Scientist: The target is a PIN domain-containing protein, and the binder is a nanobody directed at a largely helical site that includes a short strand and nearby loops.

The target sequence is: MSSNFTVIYDACVLYPAPLRDLLMRLALTDLYRARWTDMIHDEWMRNVLKQRPDLQAEDLERTRSLMNAHVRDSLVTGFEHLIPSVELPDTDDRHVVAAAIHGGASLIVTFNLKDFPPDQLKRYNLAAQHPDDFIFDLLDLHAARVCEAAANHRRSLKNPPKTVDEYLDTLLKQGLTQTVGQLREWKVAI

The starting nanobody is: EVQLLESGGGLVQPGGSLRLSCAASGFIFIMNAMSWVRQAPGKGPEWVSGIRVSNGRTYYADSVQGRFTISRDNSKNTLYLQMNSLRAEDTAVYYCARSVVTRDSDGRYYFYVWSRGQGTLVTVSS

Folding the sequences together gives this model.
């Protein structure tokens, strides 16, 4: 715990493929430790299949397995007994806080800040942060590693390949406004 | 366990200077934003200054802009507040705070205060 900064990814940041892929690559930078659960996986995968019923569940299951395998110690288990003791406005989000407590996380990365009110999270020594703010902080911490993760992400996109500007527009559509603004200053590294 | 230990407070004349320090432990210092919060006698807490992760951007309340400087030494896990041109209204207990930059319901950015230390008293008086 005290040796590594640990975060929980909420399902909503894993649902969009471009953001999910970037967040996975950022987790491999060793700047922080990313955590998630089977309940979080179930939620984002269910939402993807609802939006894209043409996709195969088997392909998403393979993605889930690769996420767990590549991000060391990412899967939090054994937290379910904490869920009833968590107080949140939406009881369906309590599992994320329970997992953060059990997994030793300090931060929940989520679009849904209203679901994680600061006064409720303070009881658990937790905070919630929008993914744009989180990645922007990582850029302040280590611009070179974040740019390398973004460059590797862009180069992996082949159907179709994306220019730097097209890639940054994709991230902008994910609500990464501050992050894209900073990455434009580093275009040659992406 | 998070620990934040402030020091450097004391009695100083108006126009004088003080440098506050905060020794931090129990969390990854460089990965956290940090703040100074003060509380004057009979008043509520007032955010004074913040610094983003690493050696990131610094921010100041209007009441201290141009007079106070926040800084951090990540190799020593220490936060500093250099206070110059001190005024009587700067008299307060100053708290070091572990923070994160986040958004309120209106989308406005602010330094959320996770936890703070026990504080150090600064008295500005003749």
């Amino acid at each position: 715990m005290s040796s590594n900064f640990t975060v929980i990814y909420d399902a909503c940041v894993l649902y969009p493929a471009p953001l999910r892929d970037l967040l996975m690559r950022l987790a491999l930078t060793d700047l922080y430790r990313a955590r998630w659960t089977d309940m979080i996986h179930d939620e984002w995968m269910r939402n993807v299949l609802k939006q894209r019923p043409d996709l195969q569940a088997e392909d998403l299951e393979r993605t889930r397995s690769l996420m767990n395998a590549h991000v060391r110690d990412s899967l939090v288990t054994g937290f379910e007994h904490l869920i009833p003791s968590v107080e949140l406005p939406d009881t369906d989000d309590r599992h994320v806080v329970a997992a953060a407590i059990h997994g030793g996380a300090s931060l929940i990365v989520t679009f849904n800040l209203k679901d994680f009110p600061p006064d409720q999270l303070k009881r658990y020594n937790l905070a919630a942060q929008h993914p744009d703010d989180f990645i922007f902080d990582l850029l302040d911490l280590h611009a070179a590693r974040v740019c390398e993760a973004a460059a590797n992400h862009r180069r992996s996109l082949k159907n179709p390949p994306k220019t730097v500007d097209e890639y940054l527009d994709t991230l902008l559509k994910q609500g990464l406004t501050q992050t894209v603004g900073q990455l434009r200053e580093w275009k040659v590294a992406i | 366990e998070v620990q934040l230990l402030e020091s450097g407070g004391g009695l100083v004349q108006p126009g004088g200077s003080l440098r506050l320090s905060c020794a931090a432990s129990g969390f990854i210092f460089i990965m956290n934003a940090m703040s100074w919060v003060r509380q004057a006698p009979g008043k509520g807490p007032e955010w004074v200054s913040g610094i983003r992760v690493s050696n990131g951007r610094t921010y100041y309340a209007d009441s201290v802009q141009g007079r106070f400087t926040i800084s951090r030494d990540n190799s020593k896990n220490t936060l500093y507040l250099q206070m110059n041109s001190l005024r009587a209204e700067d008299t307060a207990v100053y708290y070091c705070a572990r923070s994160v930059v986040t958004r309120d319901s209106d989308g406005r950015y602010y330094f959320y205060v996770w936890s703070r230390g026990q504080g150090t008293l600064v008295t500005v008086s003749s």

How do they meet?

Colleague: Numbering each chain sequentially, the binder's CDR1 lies by target F5 and L141, CDR2 faces the helix carrying F136, D137 and D140, and CDR3 crosses the strand around Q129. All structures and binding outcomes here are computed, not measured.

Scientist: What happens with Y109→R in the binder's CDR3?

Colleague: Y109 rests against target D133 and Q178. The candidate ranks higher and becomes the working design. Arginine keeps both contacts, and its positive charge may suit the acidic surroundings, although no salt bridge appears.

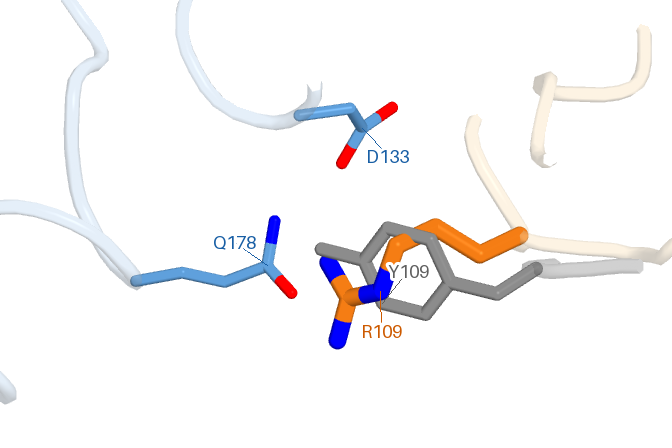
Y109→R beside target D133 and Q178, with the old side chain gray, the new one orange and target residues blue. Only one of the repeated predictions is pictured each time, with dashes for its possible hydrogen bonds; the discussion ignores those that don't recur across predictions.

Scientist: And V53→L in CDR2?

Colleague: V53 sits against target D137. The modelled interface deteriorates sharply. Leucine finds no stable contact, and the binder shifts, gaining contacts with target S106 and D140 but losing CDR1 contacts with N4, F5 and L141. The longer side chain probably does not fit.

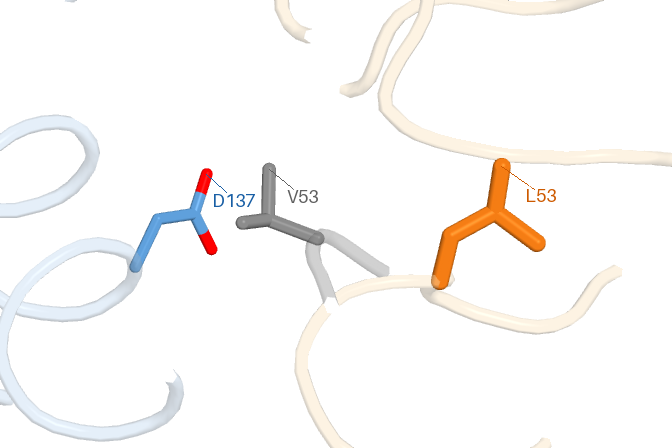
V53→L with target D137.

Scientist: What about Y110→R in CDR3?

Colleague: Y110 only grazes target P118. This candidate ranks far lower, and the binder cannot be placed reliably. So slight a contact does not explain the loss; perhaps tyrosine supports the loop's shape.

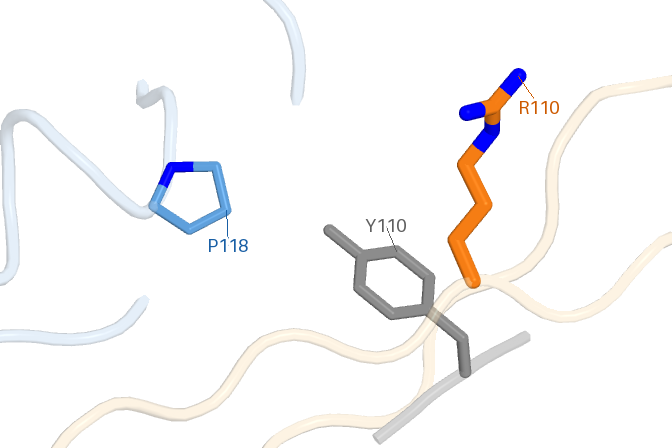
Y110→R near target P118, with the variant overlaid on the earlier pose.

Scientist: How does R52→I fare in CDR2?

Colleague: R52 lies against target F136, forms a salt bridge with D137 and hydrogen-bonds to Q178. The mutation is expected to hurt badly, and no dependable pose emerges. Isoleucine can supply neither polar interaction, which likely matters.

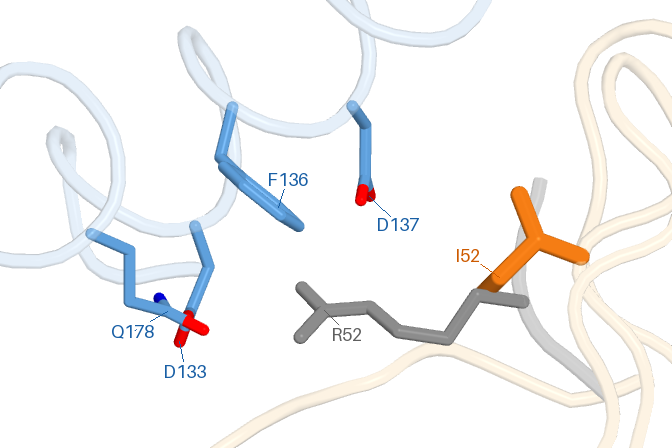
R52→I with target D133, F136, D137 and Q178.

Scientist: What does Y110→I do?

Colleague: It replaces the tyrosine that brushes target P118, and it ranks lower. Isoleucine makes no lasting target contact. Since both a charged and an aliphatic replacement fall short, the aromatic ring may have a structural role.

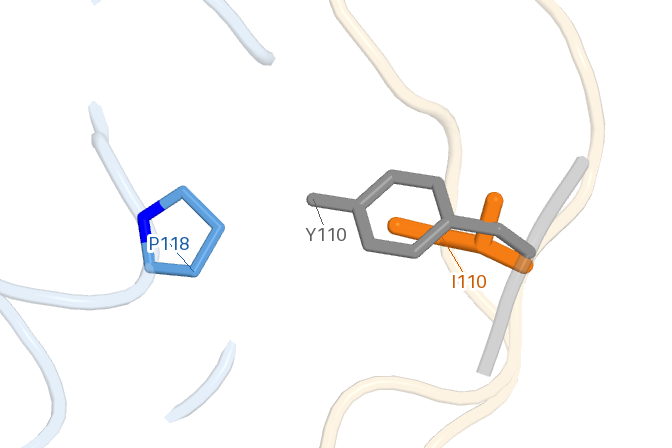
Y110→I near target P118.

Scientist: And Y112→D, further along CDR3?

Colleague: In the working design, Y112 leans on target P118 and hydrogen-bonds to D119. The change is computed to be strongly unfavorable, leaving the binder's placement uncertain. Aspartate removes the ring that covers the proline and probably repels D119.

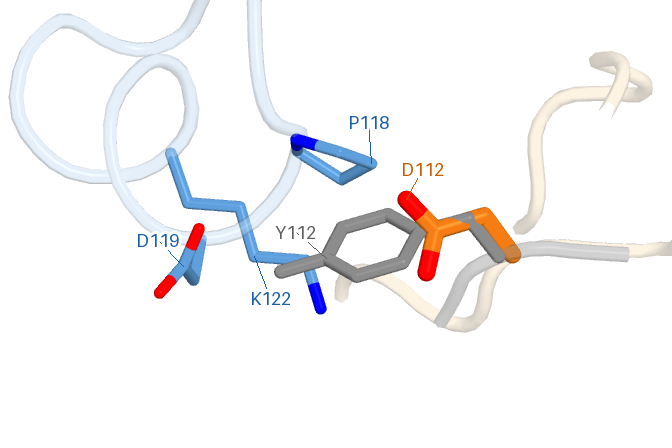
Y112→D with target P118, D119 and K122.

Scientist: How about R52→Y?

Colleague: Here again, arginine engages target F136, D137 and Q178. The candidate ranks far below the working design, without a trustworthy pose. Tyrosine offers a ring and a hydroxyl, but these apparently cannot replace a flexible, positively charged side chain.

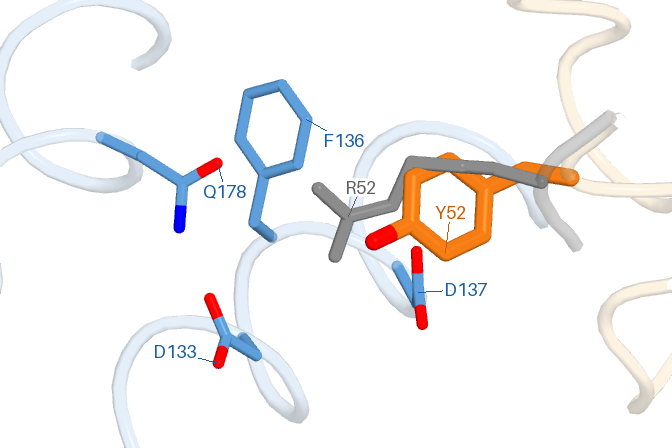
R52→Y overlaid on the earlier pose, with target D133, F136, D137 and Q178.

Scientist: And R52→L?

Colleague: The same contacts with target F136, D137 and Q178 are involved. The modelled interface deteriorates greatly, and no convincing arrangement results. As with isoleucine, hydrophobic bulk seems insufficient beside the target's aspartates.

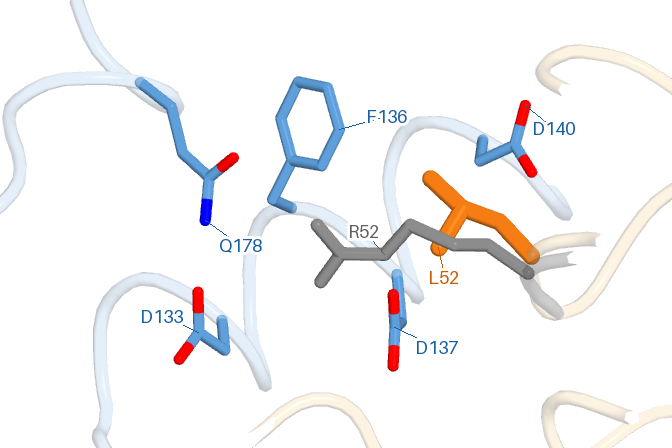
R52→L with target D133, F136, D137, D140 and Q178.

Scientist: What about R52→F?

Colleague: Compared with arginine, which touches target F136, D137 and Q178, phenylalanine ranks lower. It keeps the F136 contact but loses the salt bridge and hydrogen bond. Nearby, binder V53 gains target D140, while binder S54 loses L141. Ring packing may compensate in part, but R52 stays.

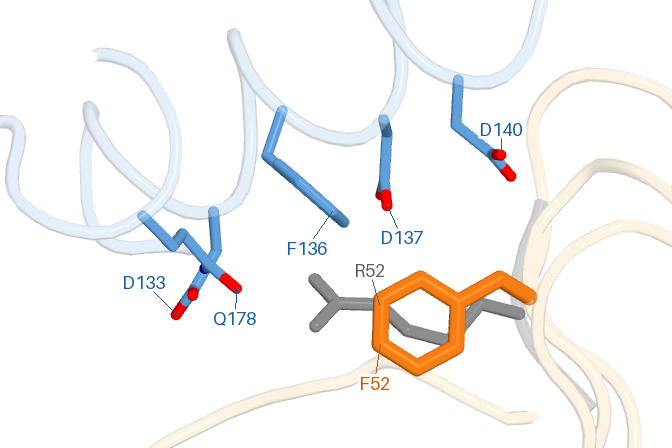
R52→F with target D133, F136, D137, D140 and Q178.

Scientist: What comes of T102→F in CDR3?

Colleague: T102 makes only glancing contact with target L113 and A128. The mutation is computed to be very unfavorable, and the pose becomes unreliable. Those light contacts do not account for this, though a large ring may crowd the interface or distort the loop.

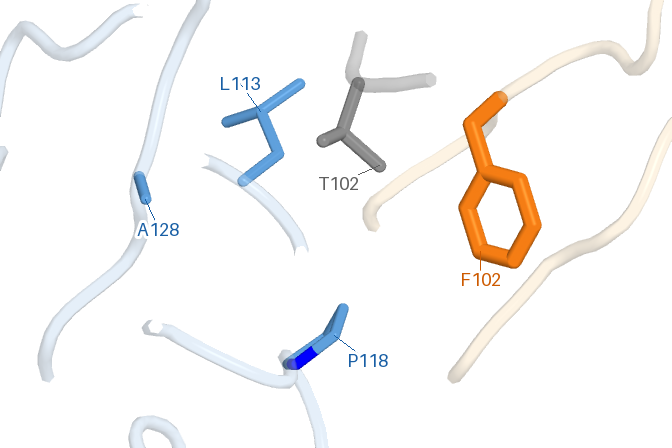
T102→F overlaid on the earlier pose, with target L113, P118 and A128.

Scientist: And G56→R in CDR2?

Colleague: G56 scarcely reaches target D140. The modelled interface improves, so the working design now carries G56→R/Y109→R. The new arginine forms a salt bridge with D140 and a hydrogen bond to its backbone, a plausible source of the gain. Binder R52 also picks up target D133, although binder M31 and S54 lose their contacts with L141.

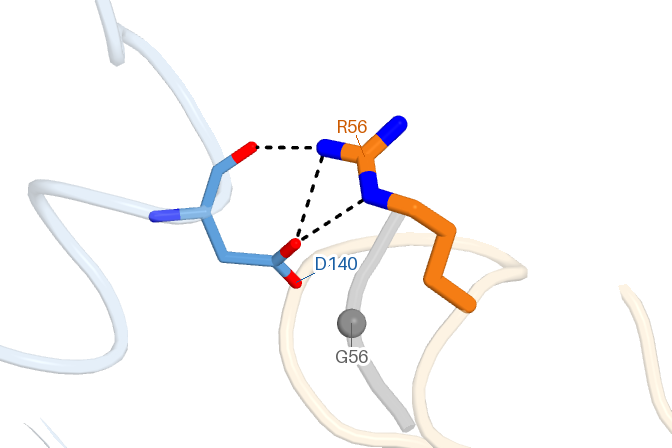
G56→R beside target D140, with the old binder overlaid on the new pose.

Scientist: How does I28→V in CDR1 compare with that?

Colleague: I28 nestles against target S2, N4 and F5. The ranking is essentially unchanged, and I28 stays. Valine retains only F5, suggesting that the contacts with S2 and N4 add little.

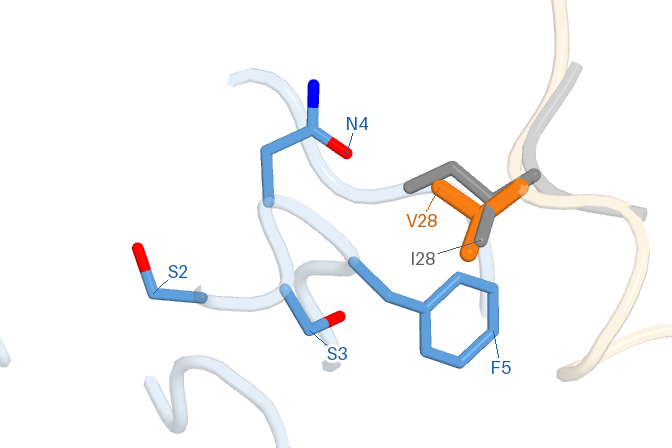
I28→V with target S2, S3, N4 and F5.

Scientist: What about R109→T?

Colleague: R109 now rests on target Q178 and hydrogen-bonds to it. The candidate ranks about level, so arginine is kept. Threonine merely skims target D133. Arginine's advantage over tyrosine may therefore owe less to charge than to removing the ring, though the comparisons involve different working designs.

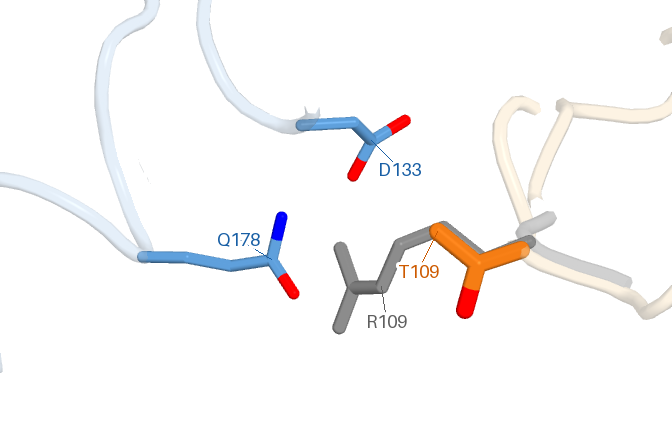
R109→T with target D133 and Q178.

Scientist: And R57→K in CDR2?

Colleague: R57 lies along target F136 and hydrogen-bonds to Q182. The swap is computed to be roughly neutral and is not carried forward. Lysine preserves both interactions and also touches target D140, so either long, basic side chain appears to serve.

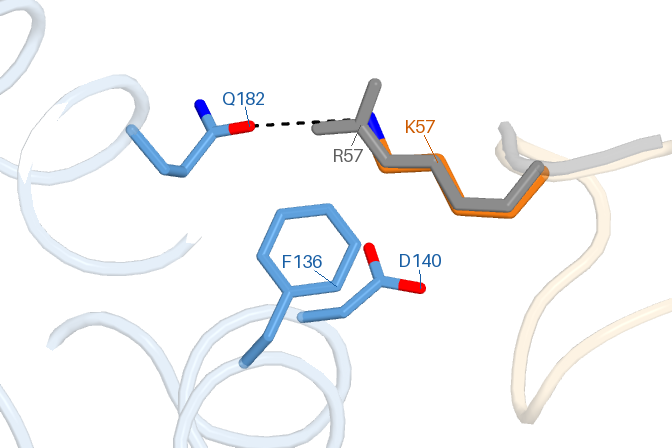
R57→K with target F136, D140 and Q182.

Scientist: What does S54→I do in the same loop?

Colleague: S54 hydrogen-bonds to target D140. The mutation is expected to make little difference, and serine stays. Isoleucine presses against D140 instead. Binder R57 gains a salt bridge to that aspartate, while binder V53 loses contact with it and R56 loses its bond to the backbone. These changes may cancel out.

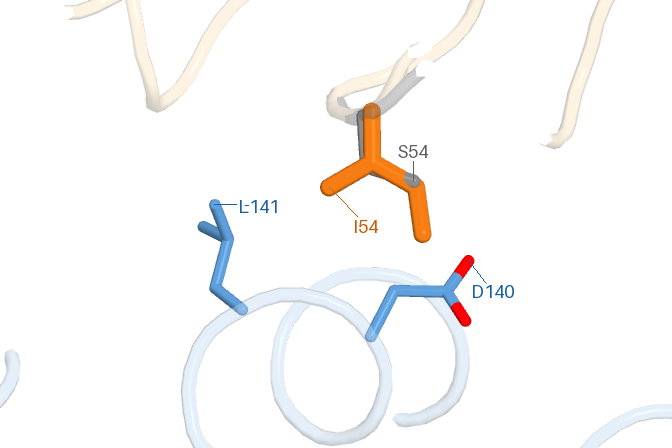
S54→I with target D140 and L141.

Scientist: And R103→T in CDR3?

Colleague: R103 contacts target L113 and H130 and forms salt bridges with D132 and D133. The candidate ranks about the same, leaving the working design as it is. Threonine only brushes L113, but binder R109 trades its hydrogen bond with target Q178 for a salt bridge with D133, which may cushion the loss.

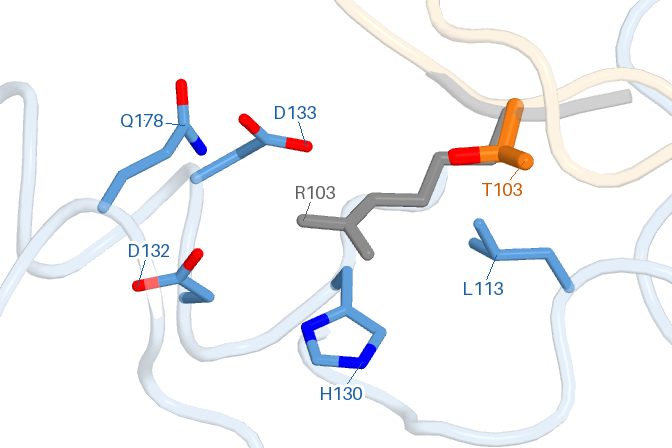
R103→T with target L113, H130, D132, D133 and Q178.

Scientist: Which design comes out best overall?

Colleague: The one carrying G56→R/Y109→R. It ranks far higher than the start, and its interface is predicted with confidence.

Its sequence is: EVQLLESGGGLVQPGGSLRLSCAASGFIFIMNAMSWVRQAPGKGPEWVSGIRVSNRRTYYADSVQGRFTISRDNSKNTLYLQMNSLRAEDTAVYYCARSVVTRDSDGRRYFYVWSRGQGTLVTVSS

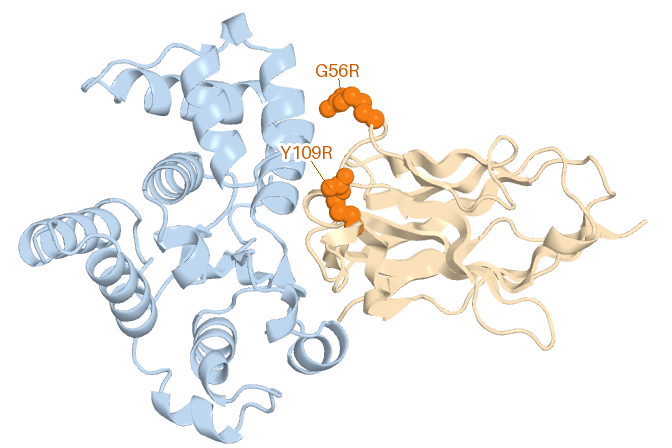
The final complex, with the target pale blue, the binder pale orange and the side chains from G56→R/Y109→R as orange spheres.

Scientist: So what does this target want from a binder?

Colleague: The predictions favor positive charge in CDR2, facing the acidic helix. Binder R52 pairs with target D133 and D137 while lying against F136, and binder R56 engages D140. Between them, position 53 does better with compact valine than with leucine. In CDR3, the predictions favor tyrosine at 112 against target P118 and D119, tyrosine at 110, a small residue such as threonine at 102, and arginine over tyrosine at 109.

There is latitude at binder positions 28, 54, 57, 103 and 109, where individual swaps leave the ranking about level, even when salt bridges disappear. For predicted binding, the things to avoid are hydrophobic or aromatic replacements for R52, extra bulk at 53 or 102, loss of the ring at 110, and an acidic residue at 112.